# Minibinder design against a Microvirga acetyltransferase

An arginine projecting from a helix is the most distinctive residue of this site on a Microvirga acetyltransferase. Around it lie small and nonpolar residues, and nearby a glycine-rich loop leads into another helix. The starting design was an 80-residue minibinder.

Target sequence: MADDIRFANIEDAAAVAQLVREMDRHYRPGEDLRPEADYRRVVEETIANHEGTRFVLARDGEGRDVGLACVAILRPGRDLRGLLYLKDLYVVETARGLGIGTRIIGFLAGFANKNDIGRIDFTADGDNASAQRLYGALGGVVKEKVYYTLPTEVLGALAASWPDI

Starting binder sequence: SPTEEADARLVAIADFLVEARRNKKPGGPVLSEAEMRDTHAMFNEIRDNVSPENRDFYGDLRNVLRFMVEADGVEIDFNQ

Co-folded model of the target and the binder:
């Protein structure tokens, strides 16, 4: 069970980077990941930037980093209250079954309640039935929206065509 | 198999909790105290047989029940 859940600071950058890279390996097995140094640099820049992207770190009673969330806080939002987007939620395999994911969500809910954030938004992949069930059981409301992505090659093509489009 | 049965029961618990949230009356509880105790017993019955792939789901879903129990002040021991 996690004994310590908090927003990461710069001293946590190595631990956060390690977990982000582990998460990428978990979700993209067999892919070549970028070097650890690149993860470290990007995490340090993200923490130092203070532009709304933050990491949550869960640590067990033995000081091991066992859980990670990556969040973005958007302002203003509906009724001029903030929106917290939960981008990633990851628990290391050896710490699964301890409810760490729901404890991280509880931490974020407490933070939102204290900081004028009106909702927490997140997605689950359509084929991740367990996540969808968990979020429904937590009281999550399914939003009826179509989610679009402009991929990298489209961004490049559109940029090259400016301003004639 | 006992694992397949436990995993199926875990999904059934999840579906029950999702439906309870959907049917919650304003100002009322999500589950009755009796339902909380029954659900807790169901978690205990399947604990040792849940597949490795569903351990995280089990732990998180059990904590959903724990949050409900604590919010309503019901006395159930989750440290078994």
């Amino acid at each position: 069970m996690a004994d310590d859940i908090r927003f990461a600071n710069i001293e946590d950058a190595a631990a956060v980077a390690q977990l982000v890279r582990e998460m990428d390996r978990h979700y993209r097995p067999g892919e070549d990941l970028r070097p650890e140094a690149d993860y470290r640099r990007v995490v340090e820049e993200t923490i130092a930037n203070h532009e709304g992207t933050r990491f949550v770190l869960a640590r067990d009673g033995e000081g091991r980093d066992v859980g990670l969330a990556c969040v973005a806080i958007l302002r203003p939002g509906r009724d001029l209250r903030g929106l917290l987007y939960l981008k990633d939620l990851y628990v290391v395999e050896t710490a699964r079954g301890l409810g760490i994911g729901t404890r991280i969500i509880g931490f974020l809910a407490g933070f939102a309640n204290k900081n004028d954030i009106g909702r927490i938004d997140f997605t689950a992949d359509g084929d991740n039935a367990s996540a969808q069930r968990l979020y429904g059981a937590l009281g999550g409301v399914v939003k009826e929206k179509v989610y679009y992505t402009l991929p990298t090659e489209v961004l490049g093509a559109l940029a090259a065509s400016w301003p004639d489009i | 198999s006992p694992t397949e049965e436990a995993d199926a029961r875990l999904v059934a618990i999840a579906d029950f909790l999702v439906e309870a949230r959907r049917n919650k009356k304003p100002g009322g509880p999500v589950l009755s105290e009796a339902e909380m105790r029954d659900t807790h017993a169901m978690f205990n019955e399947i604990r040792d047989n849940v597949s490795p792939e569903n351990r995280d789901f089990y732990g998180d879903l059990r904590n959903v029940l724990r949050f409900m129990v604590e919010a309503d002040g019901v006395e159930i021991d989750f440290n078994q």

All structures and binding changes described here were computed with a structure prediction model, and none was measured experimentally.

The binder's helix 1 lay along target Arg133 to Gly139, with binder Asp15 forming a salt bridge to Arg133. Its helix 3 ran from the target's Arg96 loop past Thr102 to Leu138. Each candidate carried one binder mutation and was compared with the parent sequence, the best design up to that point. Residues numbered above 80 are the target's, and the rest are the binder's unless stated otherwise.

## 1. Arginine 21 to glutamine

Arg21, in helix 1, hydrogen-bonded to the backbone of target Ala137 and Leu138 and rested against both and Gly139. The glutamine variant's predicted grip on the target was tighter than before, and it became the parent sequence.

Gln21 kept the Ala137 hydrogen bond and touched Ala137 and Gly139, while Asn63 gained contact with Gly99. A shorter, neutral donor may have been enough for this helix end, although the contacts did not clearly explain the gain.

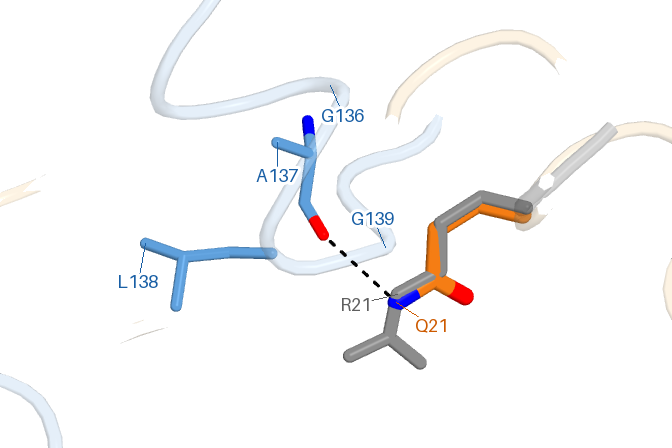
Arginine 21 to glutamine beside Ala137, Leu138 and Gly139, with the old side chain gray, the new one orange and target residues blue. The close-ups each come from a single predicted structure, whose polar contacts are dashed; the description keeps to bonds found in a majority of the models.

## 2. Asparagine 63 to valine

Asn63, in helix 3, lay against target Gly99 and Thr102, hydrogen-bonding to the glycine's backbone and to the threonine. Engineered into the parent sequence, valine greatly tightened predicted binding and was carried forward.

Val63 gave up those bonds and touched Gly99, Thr102 and Arg103. Asp60 exchanged a hydrogen bond to the Gly101 backbone for one to Thr102, and Phe67 reached Gly106. The compact, branched side chain probably let helix 3 seat more snugly.

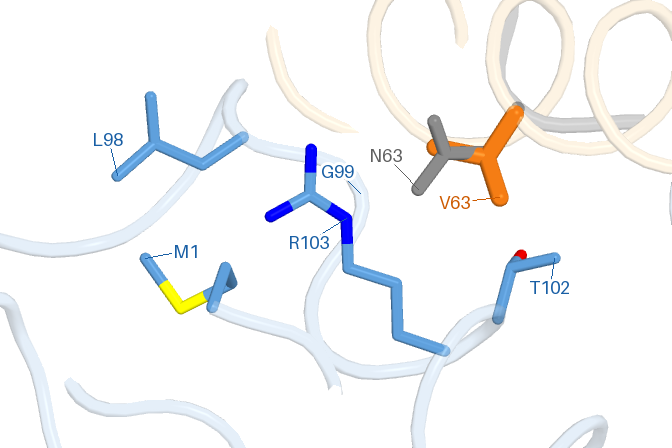
Asparagine 63 to valine near target Gly99, Thr102 and Arg103.

## 3. Glycine 59 to tyrosine

Gly59, in helix 3, only grazed target Gly97 and Gly99. The effect of tyrosine on predicted binding was negative, so glycine stayed.

The ring met Gly97 and Leu98, but a salt bridge that the parent sequence made between Asp56 and target Arg96 disappeared. Such bulk may have crowded the loop where the helix passed close by.

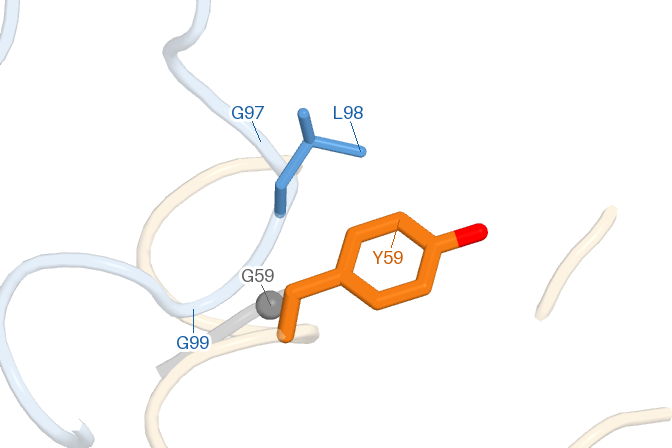
Glycine 59 to tyrosine beside target Gly97, Leu98 and Gly99.

## 4. Aspartate 60 to valine

Asp60, in helix 3, hydrogen-bonded to both the backbone and side chain of target Thr102 and also touched Leu134. The model suggested that valine left affinity far lower than before, and it was rejected.

The candidate could not be placed reliably on the target. Backbone NH groups at the start of a helix need hydrogen-bond acceptors, and valine presumably left Thr102 without its partner.

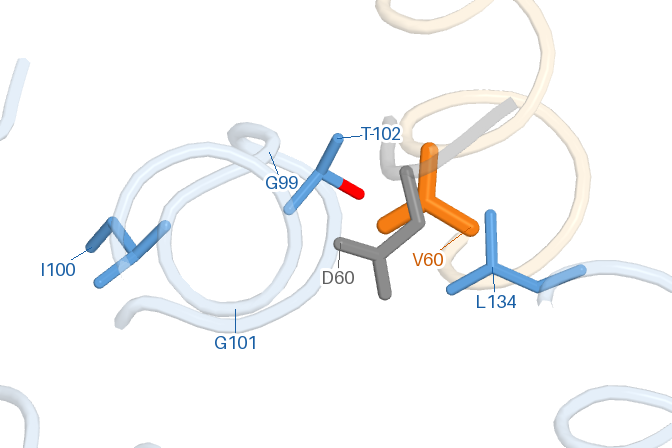
Aspartate 60 to valine near target Gly101, Thr102 and Leu134.

## 5. Valine 63 to leucine

Val63 sat against target Gly99, Thr102 and Arg103. The leucine variant's modelled grip was much looser, so valine remained.

Leu63 touched the same residues, but Phe67 lost both Gly106 and Leu138. Leucine's fork lies farther from the backbone and may have propped the helix away from the surface. Nonpolar character alone was apparently not enough.

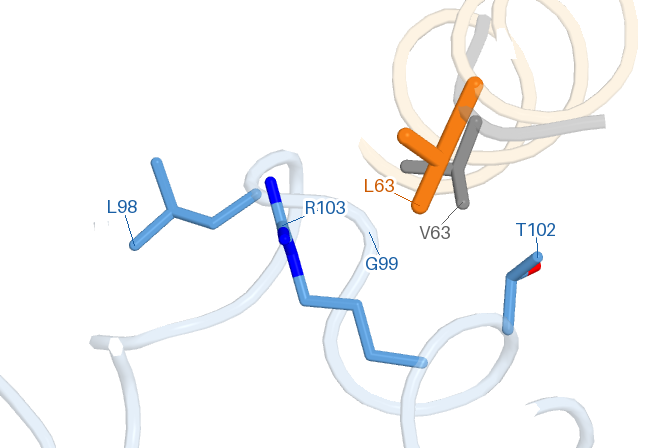
Valine 63 to leucine near target Gly99, Thr102 and Arg103.

## 6. Arginine 55 to glutamine

Arg55, in helix 3, leaned on target Arg96 and Gly97. Introduced into the parent sequence, glutamine roughly preserved predicted binding and was not adopted.

Gln55 only brushed those residues, which suggested that the arginine's packing contributed little.

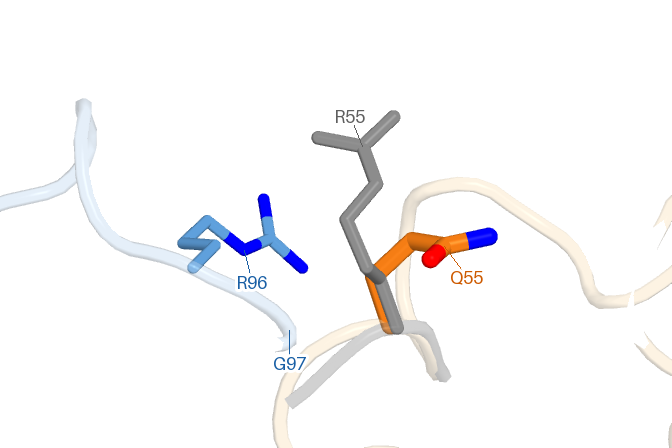
Arginine 55 to glutamine beside target Arg96 and Gly97.

## 7. Valine 64 to tyrosine

Val64, in helix 3, nestled against target Ala137 and Leu138. Tyrosine had a negative effect on computed binding and was dropped.

Tyr64 kept both contacts and hydrogen-bonded to the Ala137 backbone, while Phe57 and Asp60 gained contacts. However, Gln21 no longer packed against Ala137, Phe67 left Gly106, and the Asp56 salt bridge broke. The ring probably displaced its neighbors in a space better suited to valine.

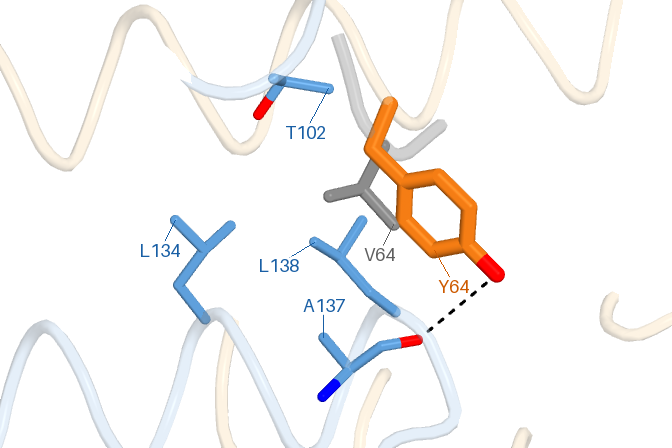
Valine 64 to tyrosine near target Leu134, Ala137 and Leu138.

## 8. Valine 63 to glutamate

Val63 covered target Gly99 and Thr102, next to the positively charged Arg103. The model suggested that glutamate left affinity about where it was, and the parent sequence stood.

Glu63 lost Gly99 but still touched Thr102 and formed a salt bridge with Arg103. The Asp60 backbone gained a hydrogen bond to Thr102, and Asp56 lost its salt bridge. The new charge pair may have compensated for valine's close fit, something leucine could not do.

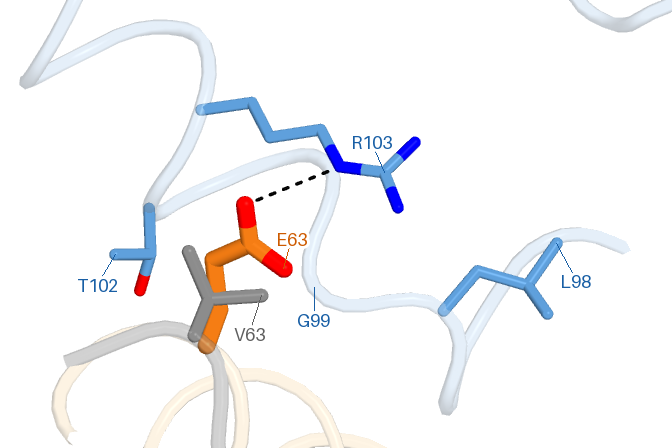
Valine 63 to glutamate near target Gly99, Thr102 and Arg103.

## 9. Arginine 55 to lysine

Arg55 rested on target Arg96 and Gly97. The lysine variant's predicted grip was no tighter or looser than before, and arginine was retained.

Lys55 touched only Gly97, and the Asp56 salt bridge was lost. Together with the glutamine result, this pointed to a tolerant position at the edge of the interface.

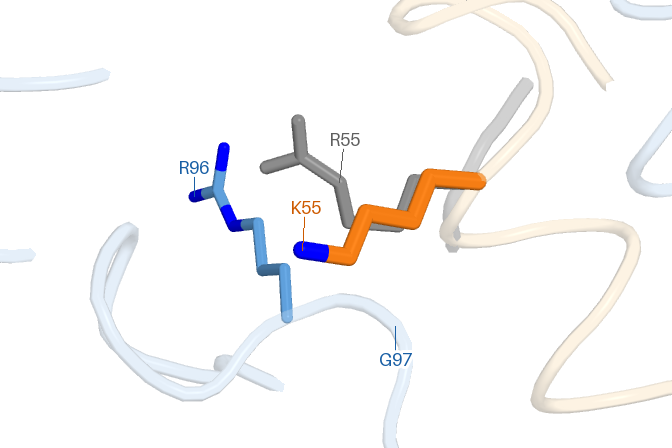
Arginine 55 to lysine beside target Arg96 and Gly97.

## 10. Aspartate 60 to glutamine

Asp60 held target Thr102 through hydrogen bonds and lay against Leu134. Built into the parent sequence, glutamine left predicted binding about the same and was not kept.

Gln60 maintained those hydrogen bonds, added one from its own backbone and touched Gly99, Gly101 and Leu134. The Asp56 salt bridge was again absent. Position 60 seemed to need hydrogen bonding rather than negative charge.

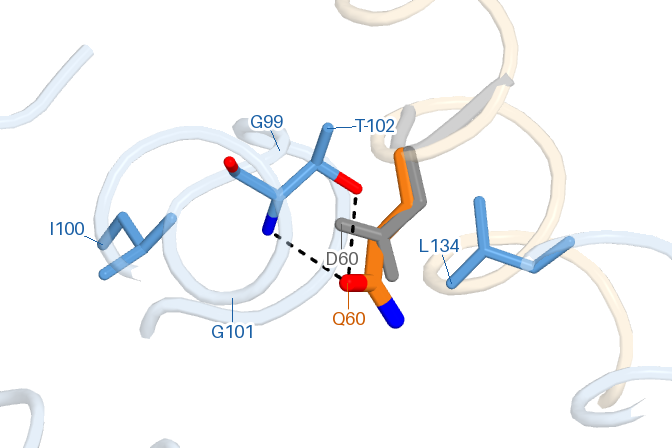
Aspartate 60 to glutamine near target Gly99, Gly101, Thr102 and Leu134.

## 11. Leucine 61 to arginine

Leu61, in helix 3, made a nonpolar contact with target Leu134. The effect of arginine on predicted binding was strongly negative, so leucine stayed.

The model found no dependable binding arrangement. A long, charged side chain may have been hard to bury here, or may have disturbed the packing of the binder's own helices.

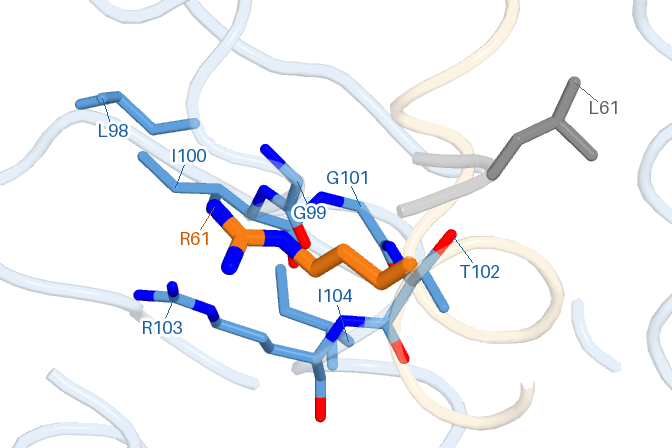
Leucine 61 to arginine, overlaid on the parent sequence's pose, with target Leu98 to Ile104.

## 12. Valine 64 to glutamate

Val64 faced the nonpolar side chains of target Ala137 and Leu138. The model suggested that glutamate lowered affinity, and it was discarded.

Glu64 touched only Leu138, which Phe67 no longer reached. Asp56 lost its bonds to Arg96 and Gly97, although Phe57 and Asp60 gained contacts. Unlike at position 63, the carboxylate found no positive partner, and it probably suited this greasy patch poorly.

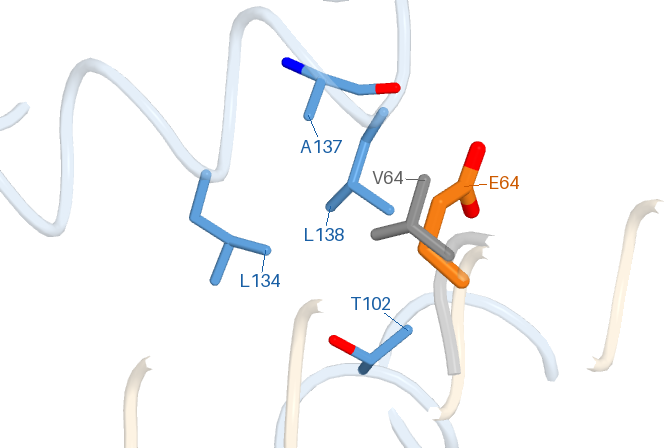
Valine 64 to glutamate near target Leu134, Ala137 and Leu138.

## 13. Aspartate 60 to asparagine

Asp60 touched target Leu134 and hydrogen-bonded to the backbone and hydroxyl of Thr102. The asparagine variant's predicted grip was tighter, and it became the parent sequence.

Asn60 kept those interactions, added a hydrogen bond from its own backbone to Thr102 and touched Gly99. Arg55 gained a hydrogen bond to the Arg96 backbone. The Asp56 salt bridge was lost here too, so it appeared dispensable. Asparagine probably combined aspartate's short reach with a lower cost of burial, whereas glutamine, also neutral, was longer and more flexible.

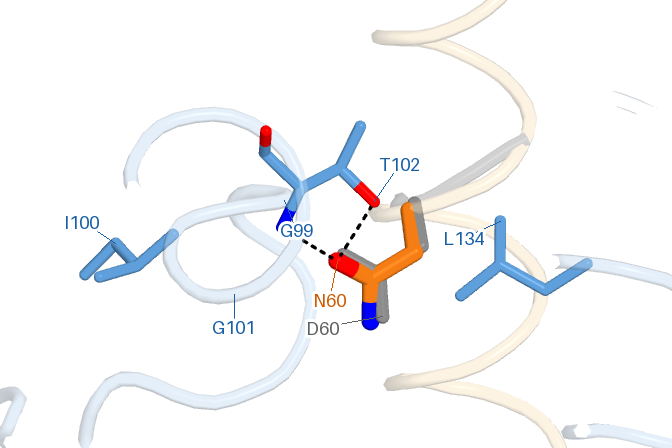
Aspartate 60 to asparagine near target Gly99, Thr102 and Leu134.

## 14. Alanine 14 to valine

Ala14, in helix 1, lay directly against target Arg133. Placed in the new parent sequence, valine loosened modelled binding and was rejected.

Val14 still touched Arg133, but Val11 and Val18 no longer did, and Arg55 stopped packing against Arg96. The extra methyl groups probably pushed the arginine away from the flanking turns of helix 1.

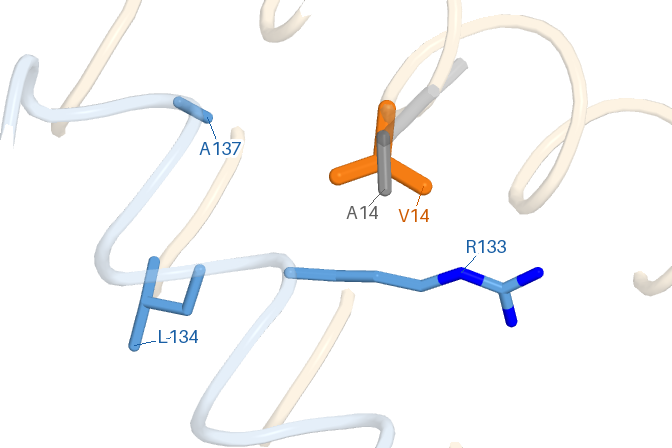
Alanine 14 to valine near target Arg133, Leu134 and Ala137.

## 15. Leucine 17 to methionine

Leu17, in helix 1, rested on target Ala137. The effect of methionine on predicted binding was neutral, and leucine remained.

Met17 made only glancing contact with Ala137, and Leu61 lost Leu134. These losses apparently cost little, which hinted that arginine at position 61 had done more than remove a contact.

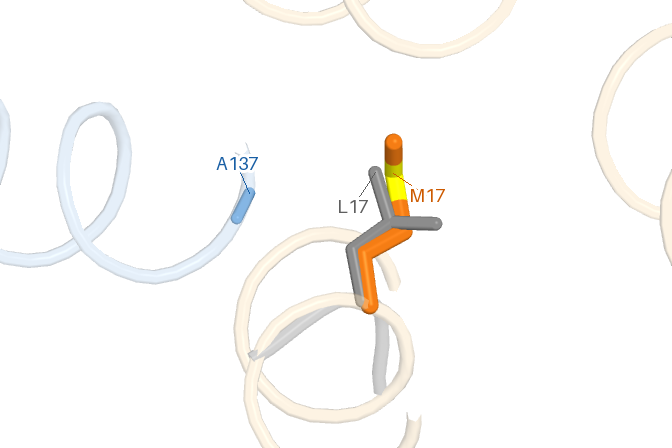
Leucine 17 to methionine beside target Ala137.

## 16. Aspartate 72 to glutamate

Asp72, in helix 3, had no persistent contact with the target. The model suggested that glutamate left affinity essentially unchanged, and it was not adopted.

Glu72 also stayed clear of the target, where a slightly longer acid presumably made little difference.

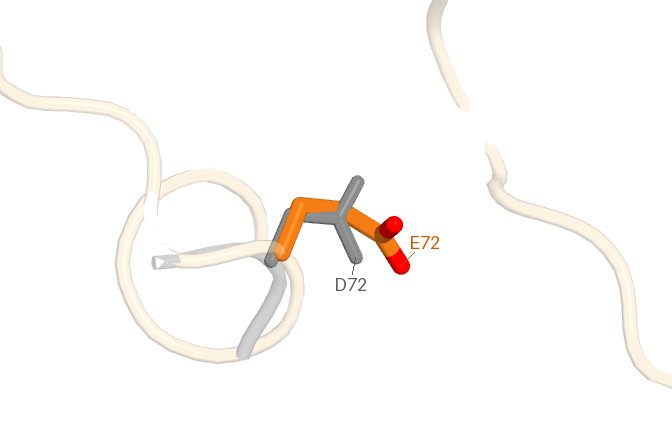
Aspartate 72 to glutamate, with no target residue close enough to draw.

## 17. Asparagine 49 to aspartate

Asn49 sat in a binder loop without a lasting target contact. The aspartate variant's computed grip was about the same, so asparagine stayed.

Asp49 found no target partner either. Arg55 lost its packing against Arg96, consistent with that contact being minor.

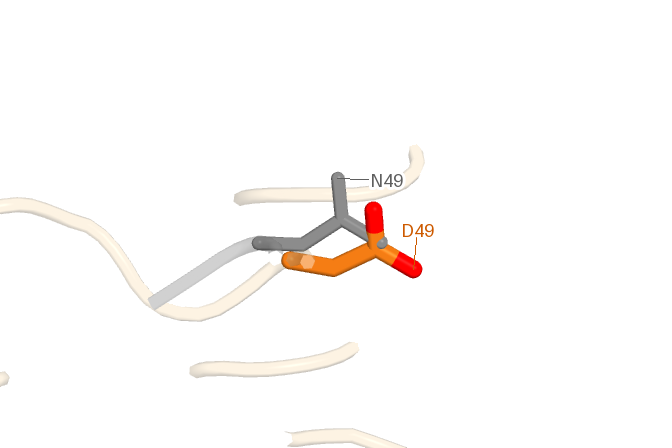
Asparagine 49 to aspartate, with no target residue within drawing range.

## 18. Serine 1 to glycine

Ser1, at the binder's N-terminus, did not consistently touch the target. Engineered into the parent sequence, glycine preserved predicted binding and was not carried forward.

Gly1 likewise formed no stable contact, so the terminus probably played little part.

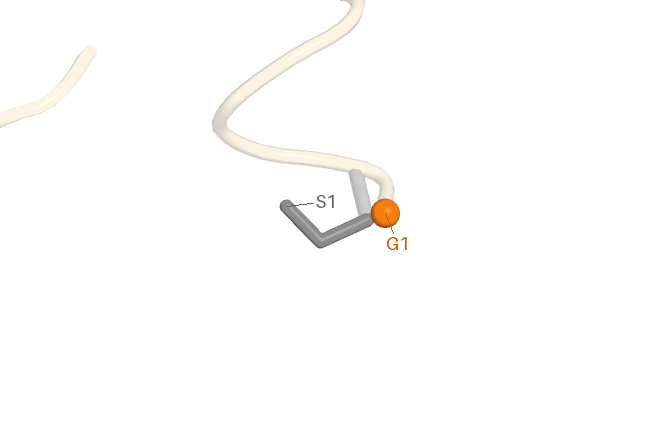
Serine 1 to glycine, with no target residue near enough to show.

## The final design

Candidate 13 was the best overall, combining arginine 21 to glutamine, asparagine 63 to valine and aspartate 60 to asparagine. Its interface was modelled with confidence, and its predicted binding was far better than the starting design's.

Final binder sequence: SPTEEADARLVAIADFLVEAQRNKKPGGPVLSEAEMRDTHAMFNEIRDNVSPENRDFYGNLRVVLRFMVEADGVEIDFNQ

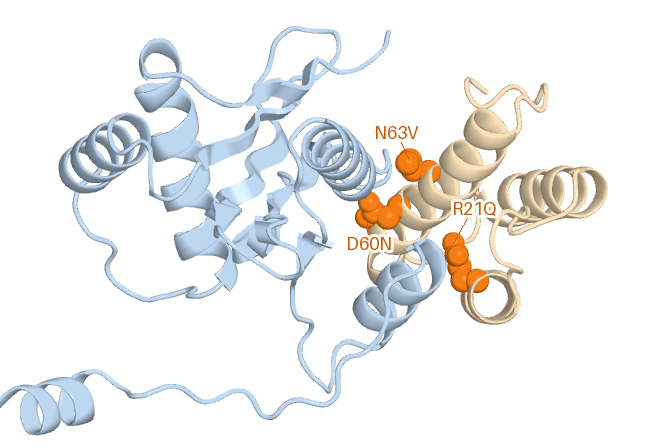
The whole final complex, with the target pale blue, the binder pale orange and side chains that differ from the start shown as orange spheres.

## What the target wants from a binder

The predictions favored a short, neutral hydrogen-bonding side chain at binder position 60, facing target Thr102. Asparagine did best, aspartate and glutamine were workable, and valine was highly unfavorable. At position 63 they favored compact valine, or glutamate paired with target Arg103, over asparagine or leucine.

Beside these, the models favored nonpolar Leu61 against target Leu134 and Val64 against Ala137 and Leu138. Phe67 covered Thr102, Gly106 and Leu138, and lost contacts in several candidates with weaker predicted binding, but was never itself mutated.

On helix 1, the predictions favored small Ala14, which let Val11 and Val18 share target Arg133 with Phe57 and the Asp15 salt bridge. Glutamine outperformed arginine at position 21, against the Ala137 backbone.

The changes to avoid were added bulk at positions 14, 59 and 64, and charge at 61 and 64. Positions 17 and 55 tolerated the mutations tried, and those away from the interface brought no predicted gain.